Interviewer: The site is a mostly helical surface where greasy side chains lie among charged and polar ones, so a binder has to cover the former without stranding the latter. What are the two molecules?

Designer: The target is an Hpt domain-containing protein from Acidaminococcaceae, and the binder is a nanobody, numbered sequentially along its chain. All structures and binding outcomes here are computed estimates, and none has been measured.

Interviewer: The target sequence is: MLSMESLKEYGVKTNEGLARCCNMEAFYFKMITASVNDANFDKLGKALEAKDLKEAFEAAHALKGVAGNLALDPLYDAICEIVEPLRAGEDRDYTEAYKKVTDARDRLIAII

The starting nanobody, our first reference, is: QVQLQESGGGLVQPGGSLRLSCAASGRTDSSEYLGWFRQAPGKGREFVASIPWSGDYTDYTDSVKGRFTISRDNAKNTMYLQMNNLKPEDTATYYCARYSLGGTPGNMAGYMHWGQGTQVTVSS

Backbone model:
């Protein structure tokens, strides 16, 4: 269940995220819930399967912005690990990096 | 610049219905949301409902679930809020907003674009 306490336990900088949502706590929680349903999670996975590194980068970069604006540090950090090789256009196995991203999302879903 | 114009507010009896419209202009970004917020006299602004520019995930504050429906007409760049079974506690100025969670991390207050507001009054 979302609360400031459960978000802090997950690793969220709650004061920063709340301020970015105009100090509206219910809105902040709704935006966190929207973030885990962001279509770019599936787009990233599909782009990686298709080896479309440009599309994968754009999906990962969009997710980075979302996680950063909501101060979702564990998710943000996982996204940063995949976004930089994609920015560089590296053709490599992204399976583990993508799993880190989805694991961070799933742990956040577990407290919603 | 993004411009938002609300319409459809008014005076209605308890149990009545109103439909609010928000005409949006400017470029559409797939990471953006349209939302309705409201502010009753002497209270802070609160979230009512949201819909993304793409996709069908809608969200509502608990007090309006089952009574309010948000929708979007992409061809008209217009968002709607159908408000049914209105109650006196729904009385407020209703604002539409356009906002994004994407891009470089920053203060969301700087990324939110507000309309001028439309008054909804629910009274006998």
């Amino acid at each position: 269940m979302l609360s400031m306490e459960s978000l802090k336990e997950y690793g969220v900088k709650t004061n920063e995220g709340l301020a970015r949502c105009c100090n509206m706590e219910a809105f902040y929680f709704k935006m966190i819930t929207a973030s885990v349903n962001d279509a770019n999670f599936d787009k990233l996975g599909k782009a990686l399967e298709a080896k479309d590194l440009k599309e994968a980068f754009e999906a990962a970069h969009a997710l980075k912005g979302v996680a950063g604006n909501l101060a979702l540090d564990p998710l943000y950090d996982a996204i940063c690990e995949i976004v930089e090789p994609l920015r560089a256009g590296e053709d490599r196995d992204y399976t583990e990096a993508y799993k880190k991203v989805t694991d961070a999302r799933d742990r956040l879903i577990a407290i919603i | 610049q993004v411009q938002l114009q609300e319409s459809g507010g008014g005076l209605v009896q308890p149990g009545g219905s109103l439909r609010l419209s928000c005409a949006a202009s400017g470029r559409t970004d797939s990471s953006e949301y349209l939302g309705w917020f409201r502010q009753a006299p002497g209270k802070g602004r609160e979230f009512v409902a949201s819909i993304p520019w793409s996709g069908d995930y809608t969200d509502y504050t608990d007090s309006v679930k089952g009574r309010f429906t948000i929708s979007r007409d992409n061809a008209k760049n217009t968002m709607y809020l159908q408000m049914n079974n209105l109650k006196p506690e729904d009385t407020a100025t209703y604002y539409c907003a356009r906002y994004s969670l994407g891009g470089t991390p920053g203060n969301m207050a700087g990324y939110m674009h507000w309309g001028q507001g439309t008054q909804v009054t629910v009274s006998s």

How do they meet?

Designer: The binder's framework residues Phe37 and Phe47 and its CDR3 residue Tyr99 gather around target Phe27. Binder Asp59 forms a salt bridge with target Lys30, and the CDR3 backbone hydrogen-bonds to target Asn69.

Interviewer: If Tyr33→Trp, Asp59→Trp, Pro105→Asn and Met108→Tyr go into the binder, is the complex more or less stable?

Designer: Less stable, by prediction. In the reference, these binder residues meet target Ala34, Lys30, Gly68 and the Arg20 region, respectively. The mutant has no reliable pose, so I can't say which change does the harm.

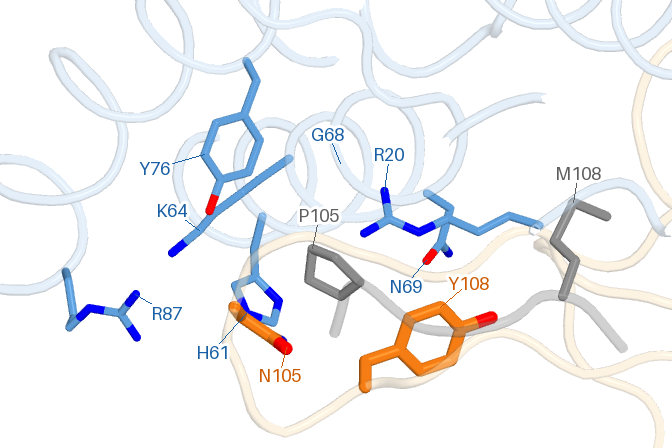
Met108→Tyr and Pro105→Asn are laid onto the earlier pose near target Arg20, Gly68 and Asn69, with old side chains gray, new ones orange and target residues blue. These views use one predicted model apiece and draw its polar contacts as dashes; some don't hold up in repeat predictions, and the text doesn't count them.

Interviewer: With Tyr33→Arg, Tyr57→Phe, Tyr99→Val and Gly103→Tyr, is binding tightened or loosened?

Designer: Loosened, by the look of the prediction, and again the placement is uncertain. Valine may be too short to replace Tyr99 against target Phe27 and Met31, but the other changes could equally be responsible.

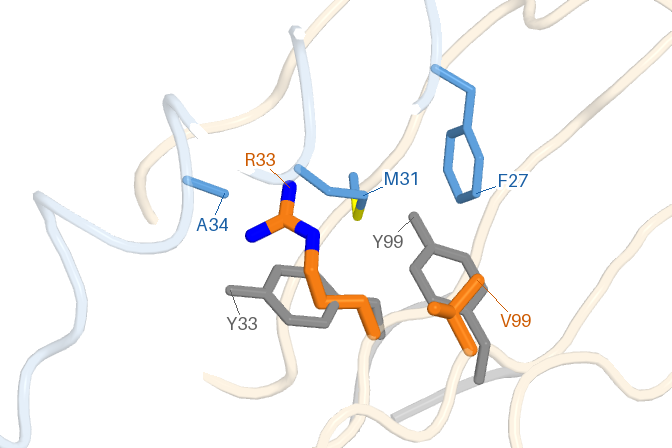
Tyr99→Val and Tyr33→Arg are shown with target Phe27, Met31 and Ala34.

Interviewer: Does Asp59→Phe enhance affinity over the reference?

Designer: No, predicted affinity is comparable. This CDR2 position gives up its salt bridge with target Lys30 and leans on target Ala34, which binder Tyr33 releases. Binder Trp114 also reaches target Met24, so new nonpolar contact may offset the loss.

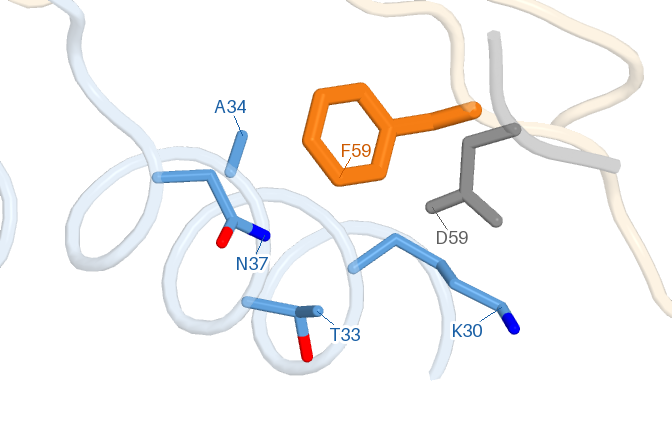
Asp59→Phe is shown with target Lys30, Thr33, Ala34 and Asn37.

Interviewer: With Tyr99→His, does the binder become less sticky?

Designer: Yes, it is predicted to be less sticky, and no dependable pose emerges. Histidine is smaller and more polar than tyrosine, and probably a poorer cover for target Phe27 and Met31.

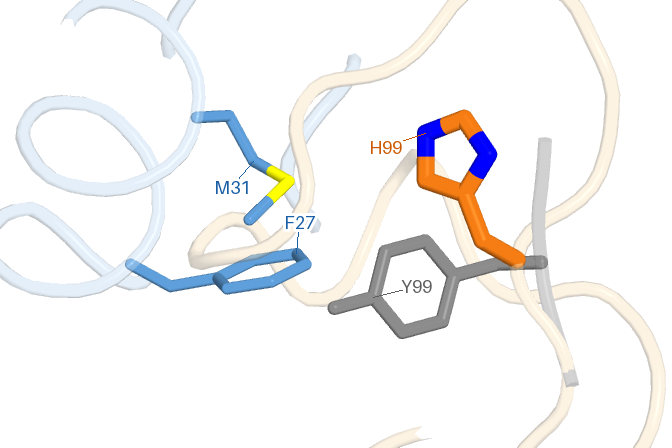
Tyr99→His is laid onto the earlier pose beside target Phe27 and Met31.

Interviewer: True or false: compared with the reference, Tyr99→Trp changes binding very little.

Designer: False; predicted binding improves greatly. Tryptophan meets the same target residues, Phe27 and Met31, and I infer that its broader ring buries them more fully. The gain comes even though binder Tyr33 eases off target Ala34 and binder Met108 leaves target Arg20. This mutant becomes the reference.

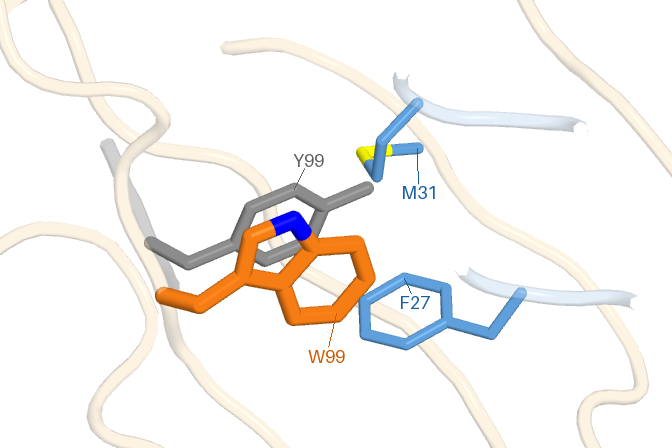
Tyr99→Trp is shown against target Phe27 and Met31.

Interviewer: Evaluate Ser31→Asn: better binder, worse binder, or equivalent?

Designer: Equivalent, as modelled. This CDR1 serine has no lasting contact, and asparagine only grazes target Asp38, Asn40, Ala62 and Val66, apparently too lightly to matter. Serine stays.

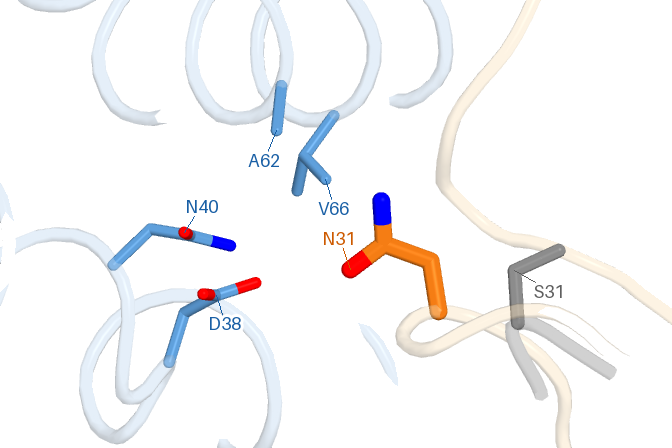
Ser31→Asn is shown near target Asp38, Asn40, Ala62 and Val66.

Interviewer: With Tyr57→Phe, Leu101→His, Gly103→Met and Met112→Ile, is the complex more or less stable?

Designer: Much less stable, the prediction says. Binder residue 57 slips off target Ala34. His101 keeps leucine's contacts with target Met31 and Val66, while the backbone hydrogen bond to target Asn69 passes from residue 101 to Met103. Ile112 still meets target Phe27. These modest shifts don't explain so large a drop.

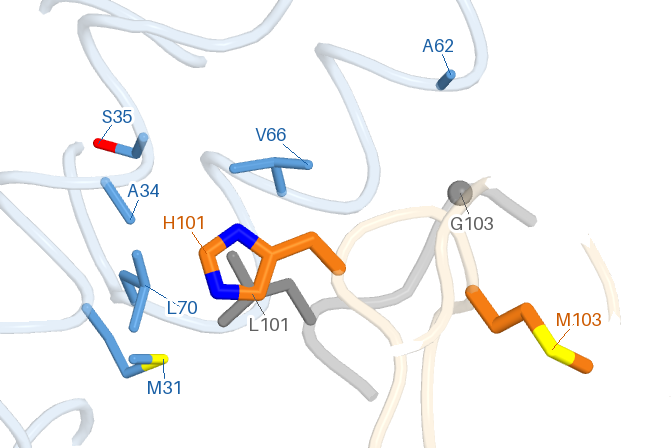
Leu101→His and Gly103→Met are shown with target Met31, Ser35, Ala62 and Val66.

Interviewer: Does Asp59→Asn tighten or loosen binding?

Designer: Seemingly neither, in the model. Asparagine still rests against target Lys30 but cannot form the salt bridge. As with phenylalanine, losing the charge costs little, perhaps because water competes for an exposed ion pair. The reference keeps aspartate.

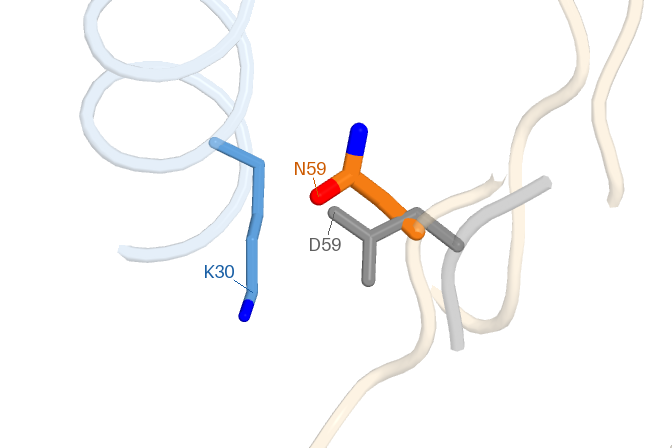
Asp59→Asn is shown beside target Lys30.

Interviewer: Do Tyr57→Arg, Gly106→Ala, Asn107→Ser and Met108→Leu together enhance affinity?

Designer: No, computed affinity is comparable. Binder residue 57 trades target Ala34 for Asn37, and residue 107 loses its faint contacts. Ala106 gains a backbone hydrogen bond to target Arg20, and Leu108 settles against that same arginine. The added contacts bring no net benefit, so none of this is kept.

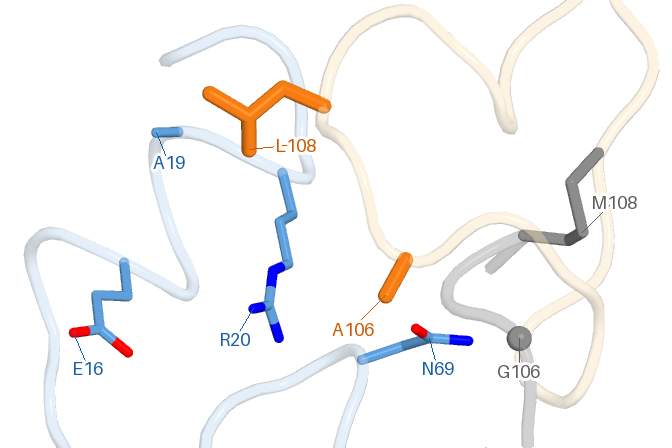
Met108→Leu and Gly106→Ala are shown near target Arg20 and Asn69, with the old binder laid onto the new pose.

Interviewer: Do Asp59→Tyr, Leu101→Tyr, Gly103→Ser and Asn107→Arg make the binder less sticky?

Designer: Yes, less sticky by prediction. Binder Tyr59 leaves target Lys30 for Ala34. Tyr101 keeps leucine's contacts, reaches target Leu70 and hydrogen-bonds to the backbone of target Met31, while Ser103 and Arg107 hardly engage. The contacts offer no clear cause, since the salt bridge looks dispensable in the single changes.

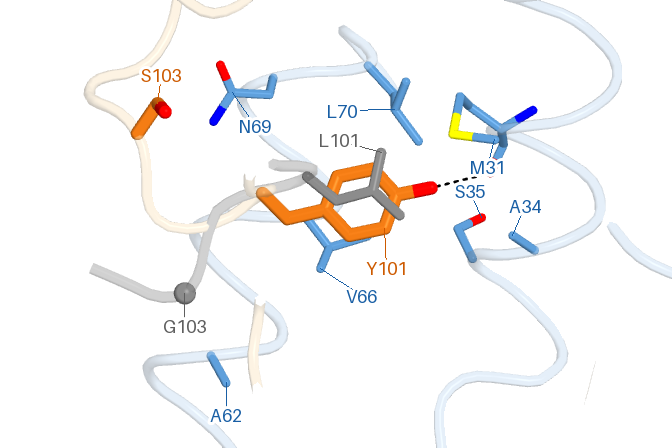
Leu101→Tyr and Gly103→Ser are shown with target Met31, Val66, Asn69 and Leu70.

Interviewer: True or false: Tyr33→Trp, Leu101→Ser, Ala109→Pro and Gly110→Ser change binding very little.

Designer: False; predicted binding deteriorates. The pose shifts, with binder Trp33 pressing on target Met31 and Ala34, and binder Trp99 reaching target Asn69 and Leu70. Ser101 loses leucine's nonpolar contacts and the backbone bond to Asn69, and binder Asp59 no longer nestles against target Lys30. Residues 109 and 110 stay clear. The new seating may simply fit less well.

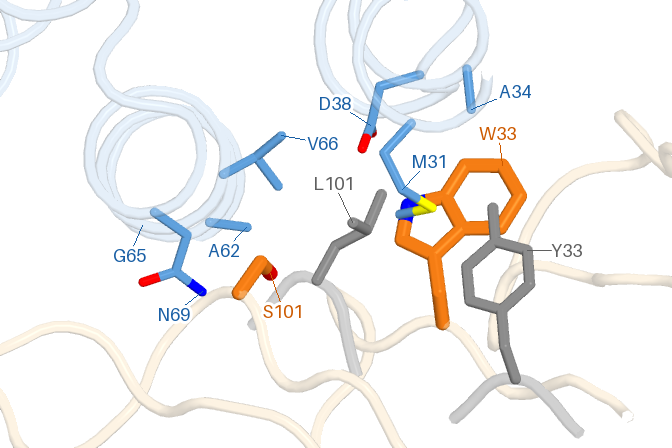
Leu101→Ser and Tyr33→Trp are shown with target Met31, Ala34, Val66 and Asn69.

Interviewer: Evaluate Leu101→Asn, Ala109→Leu, Gly110→Arg and Tyr111→His: better, worse, or equivalent?

Designer: A far better binder, by prediction, and the new reference. Asn101 gives up leucine's contacts with target Met31 and Val66 but keeps the backbone bond to target Asn69, and binder Tyr33 now lies against Met31. Residues 109 to 111 have no steady contact before or after. They might shape the CDR3 loop, but no single change can take the credit.

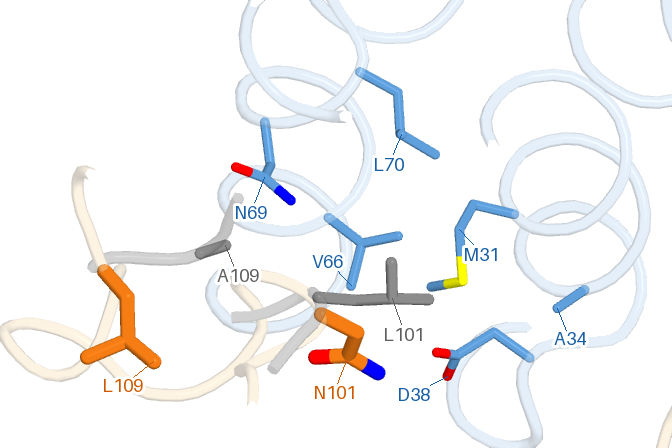
Leu101→Asn and Ala109→Leu are shown with target Met31, Val66, Asn69 and Leu70.

Interviewer: If Met108→Ile goes in, is the complex more or less stable?

Designer: Far less stable, as computed. Methionine has no persistent contact here, whereas isoleucine touches target Arg20, and binder Tyr33 loses target Met31. Leucine also reaches Arg20 in an earlier, neutral mutant, so that contact is an unlikely culprit. Isoleucine branches next to the backbone, which might distort the loop.

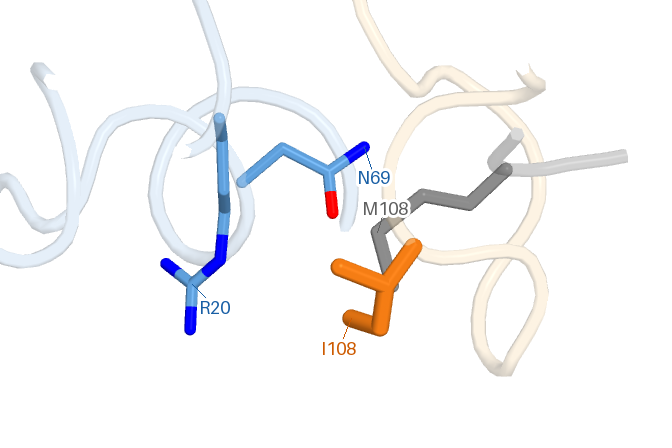
Met108→Ile is shown near target Arg20 and Asn69.

Interviewer: With Thr28→Ala, is binding tightened or loosened?

Designer: Apparently neither, by prediction. This CDR1 position has no steady contact with either side chain, so little is at stake. Threonine stays.

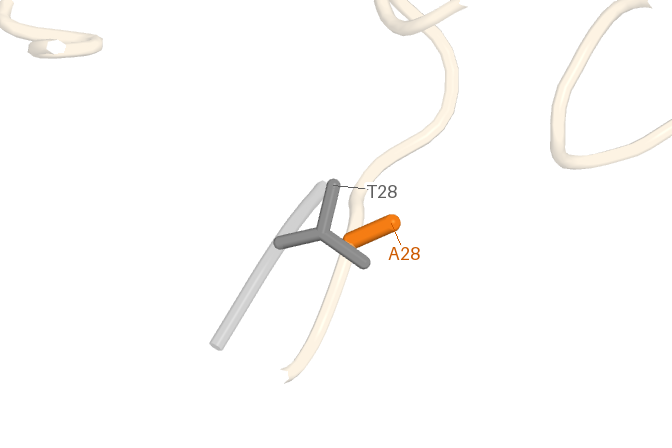
Thr28→Ala is shown with no target residue close enough to draw.

Interviewer: Do Tyr33→Arg, Asp59→Glu, Ser100→Ala and Met112→Leu enhance affinity over the reference?

Designer: No, predicted affinity is sharply diminished. Binder Arg33 only skims target Met31, Leu112 loses target Phe27, and Asn101 loses its bond to target Asn69. Residue 100 remains marginal. Glu59 keeps the salt bridge to target Lys30 and adds contact with target Thr33 and Ala34, and binder Asp62 pairs with that lysine too. My reading is that these gains, and some new nonpolar contacts elsewhere, cannot repay what is lost.

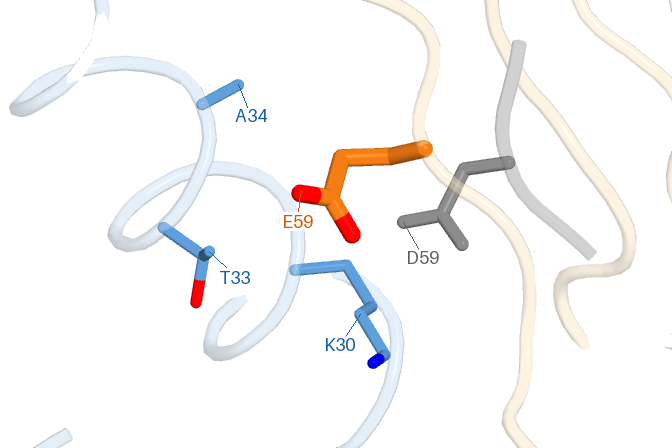
Asp59→Glu is shown with target Lys30, Thr33 and Ala34.

Interviewer: With Ser54→Ile, Gly102→Ala, Gly103→Ala and Pro105→Tyr, does the binder become less sticky?

Designer: Yes, it is expected to be far less sticky. The alanines press closer than the glycines to target Gly65, Val66 and Asn69, and Ala103 gains a backbone hydrogen bond. But residue 105 loses target His61, and binder Tyr33 moves from target Met31 to Ala34 as Asn101 takes its place. Ile54 stays out of contact. Replacing the glycines and proline may reshape the loop unfavorably, though the effects can't be separated.

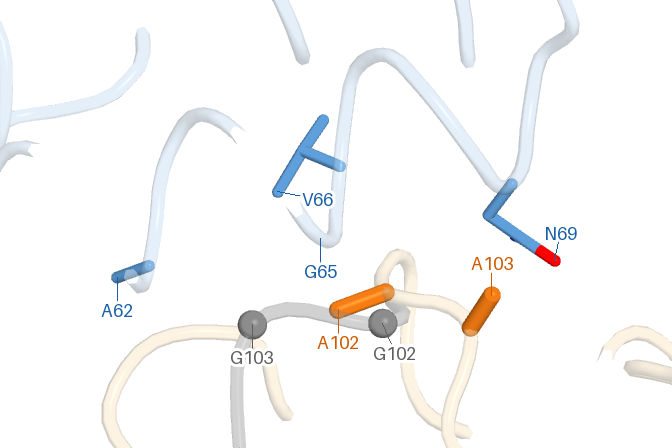
Gly102→Ala and Gly103→Ala are shown with target Ala62, Gly65, Val66 and Asn69.

Interviewer: Which design comes out best overall?

Designer: The one carrying Tyr99→Trp, Leu101→Asn, Ala109→Leu, Gly110→Arg and Tyr111→His. It is predicted to bind far better than the start, with a confidently modelled interface.

Its sequence is: QVQLQESGGGLVQPGGSLRLSCAASGRTDSSEYLGWFRQAPGKGREFVASIPWSGDYTDYTDSVKGRFTISRDNAKNTMYLQMNNLKPEDTATYYCARWSNGGTPGNMLRHMHWGQGTQVTVSS

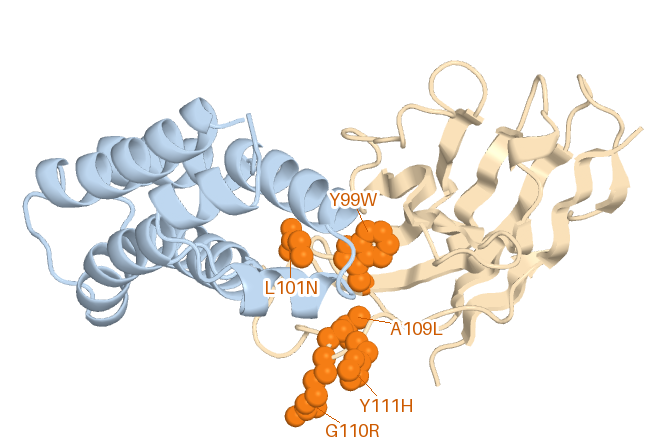
The whole final complex is shown with the target pale blue, the binder pale orange and the side chains that differ from the start as orange spheres.

Interviewer: So what does this target want from a binder?

Designer: The predictions favor broad nonpolar cover for target Phe27 and Met31. The clearest evidence is at binder position 99, where tryptophan beats tyrosine and histidine falls short. Binder Phe37, Phe47 and Met112 surround Phe27, and Tyr33 lies against Met31. At the polar margin, binder Tyr57 hydrogen-bonds to target Asn37, and the backbone of Asn101 to target Asn69. Binder position 59, by target Lys30, need not be charged.

The predictions also favor keeping CDR3 as it stands in this design, with Gly102, Gly103, Pro105 and Leu109 to His111, though that evidence comes from grouped changes. They argue against histidine at 99, isoleucine at 108 and, less certainly, arginine or tryptophan at 33. Extra salt bridges or contacts with target Arg20 bring no evident gain, and are best not pursued at the expense of cover for Phe27 and Met31.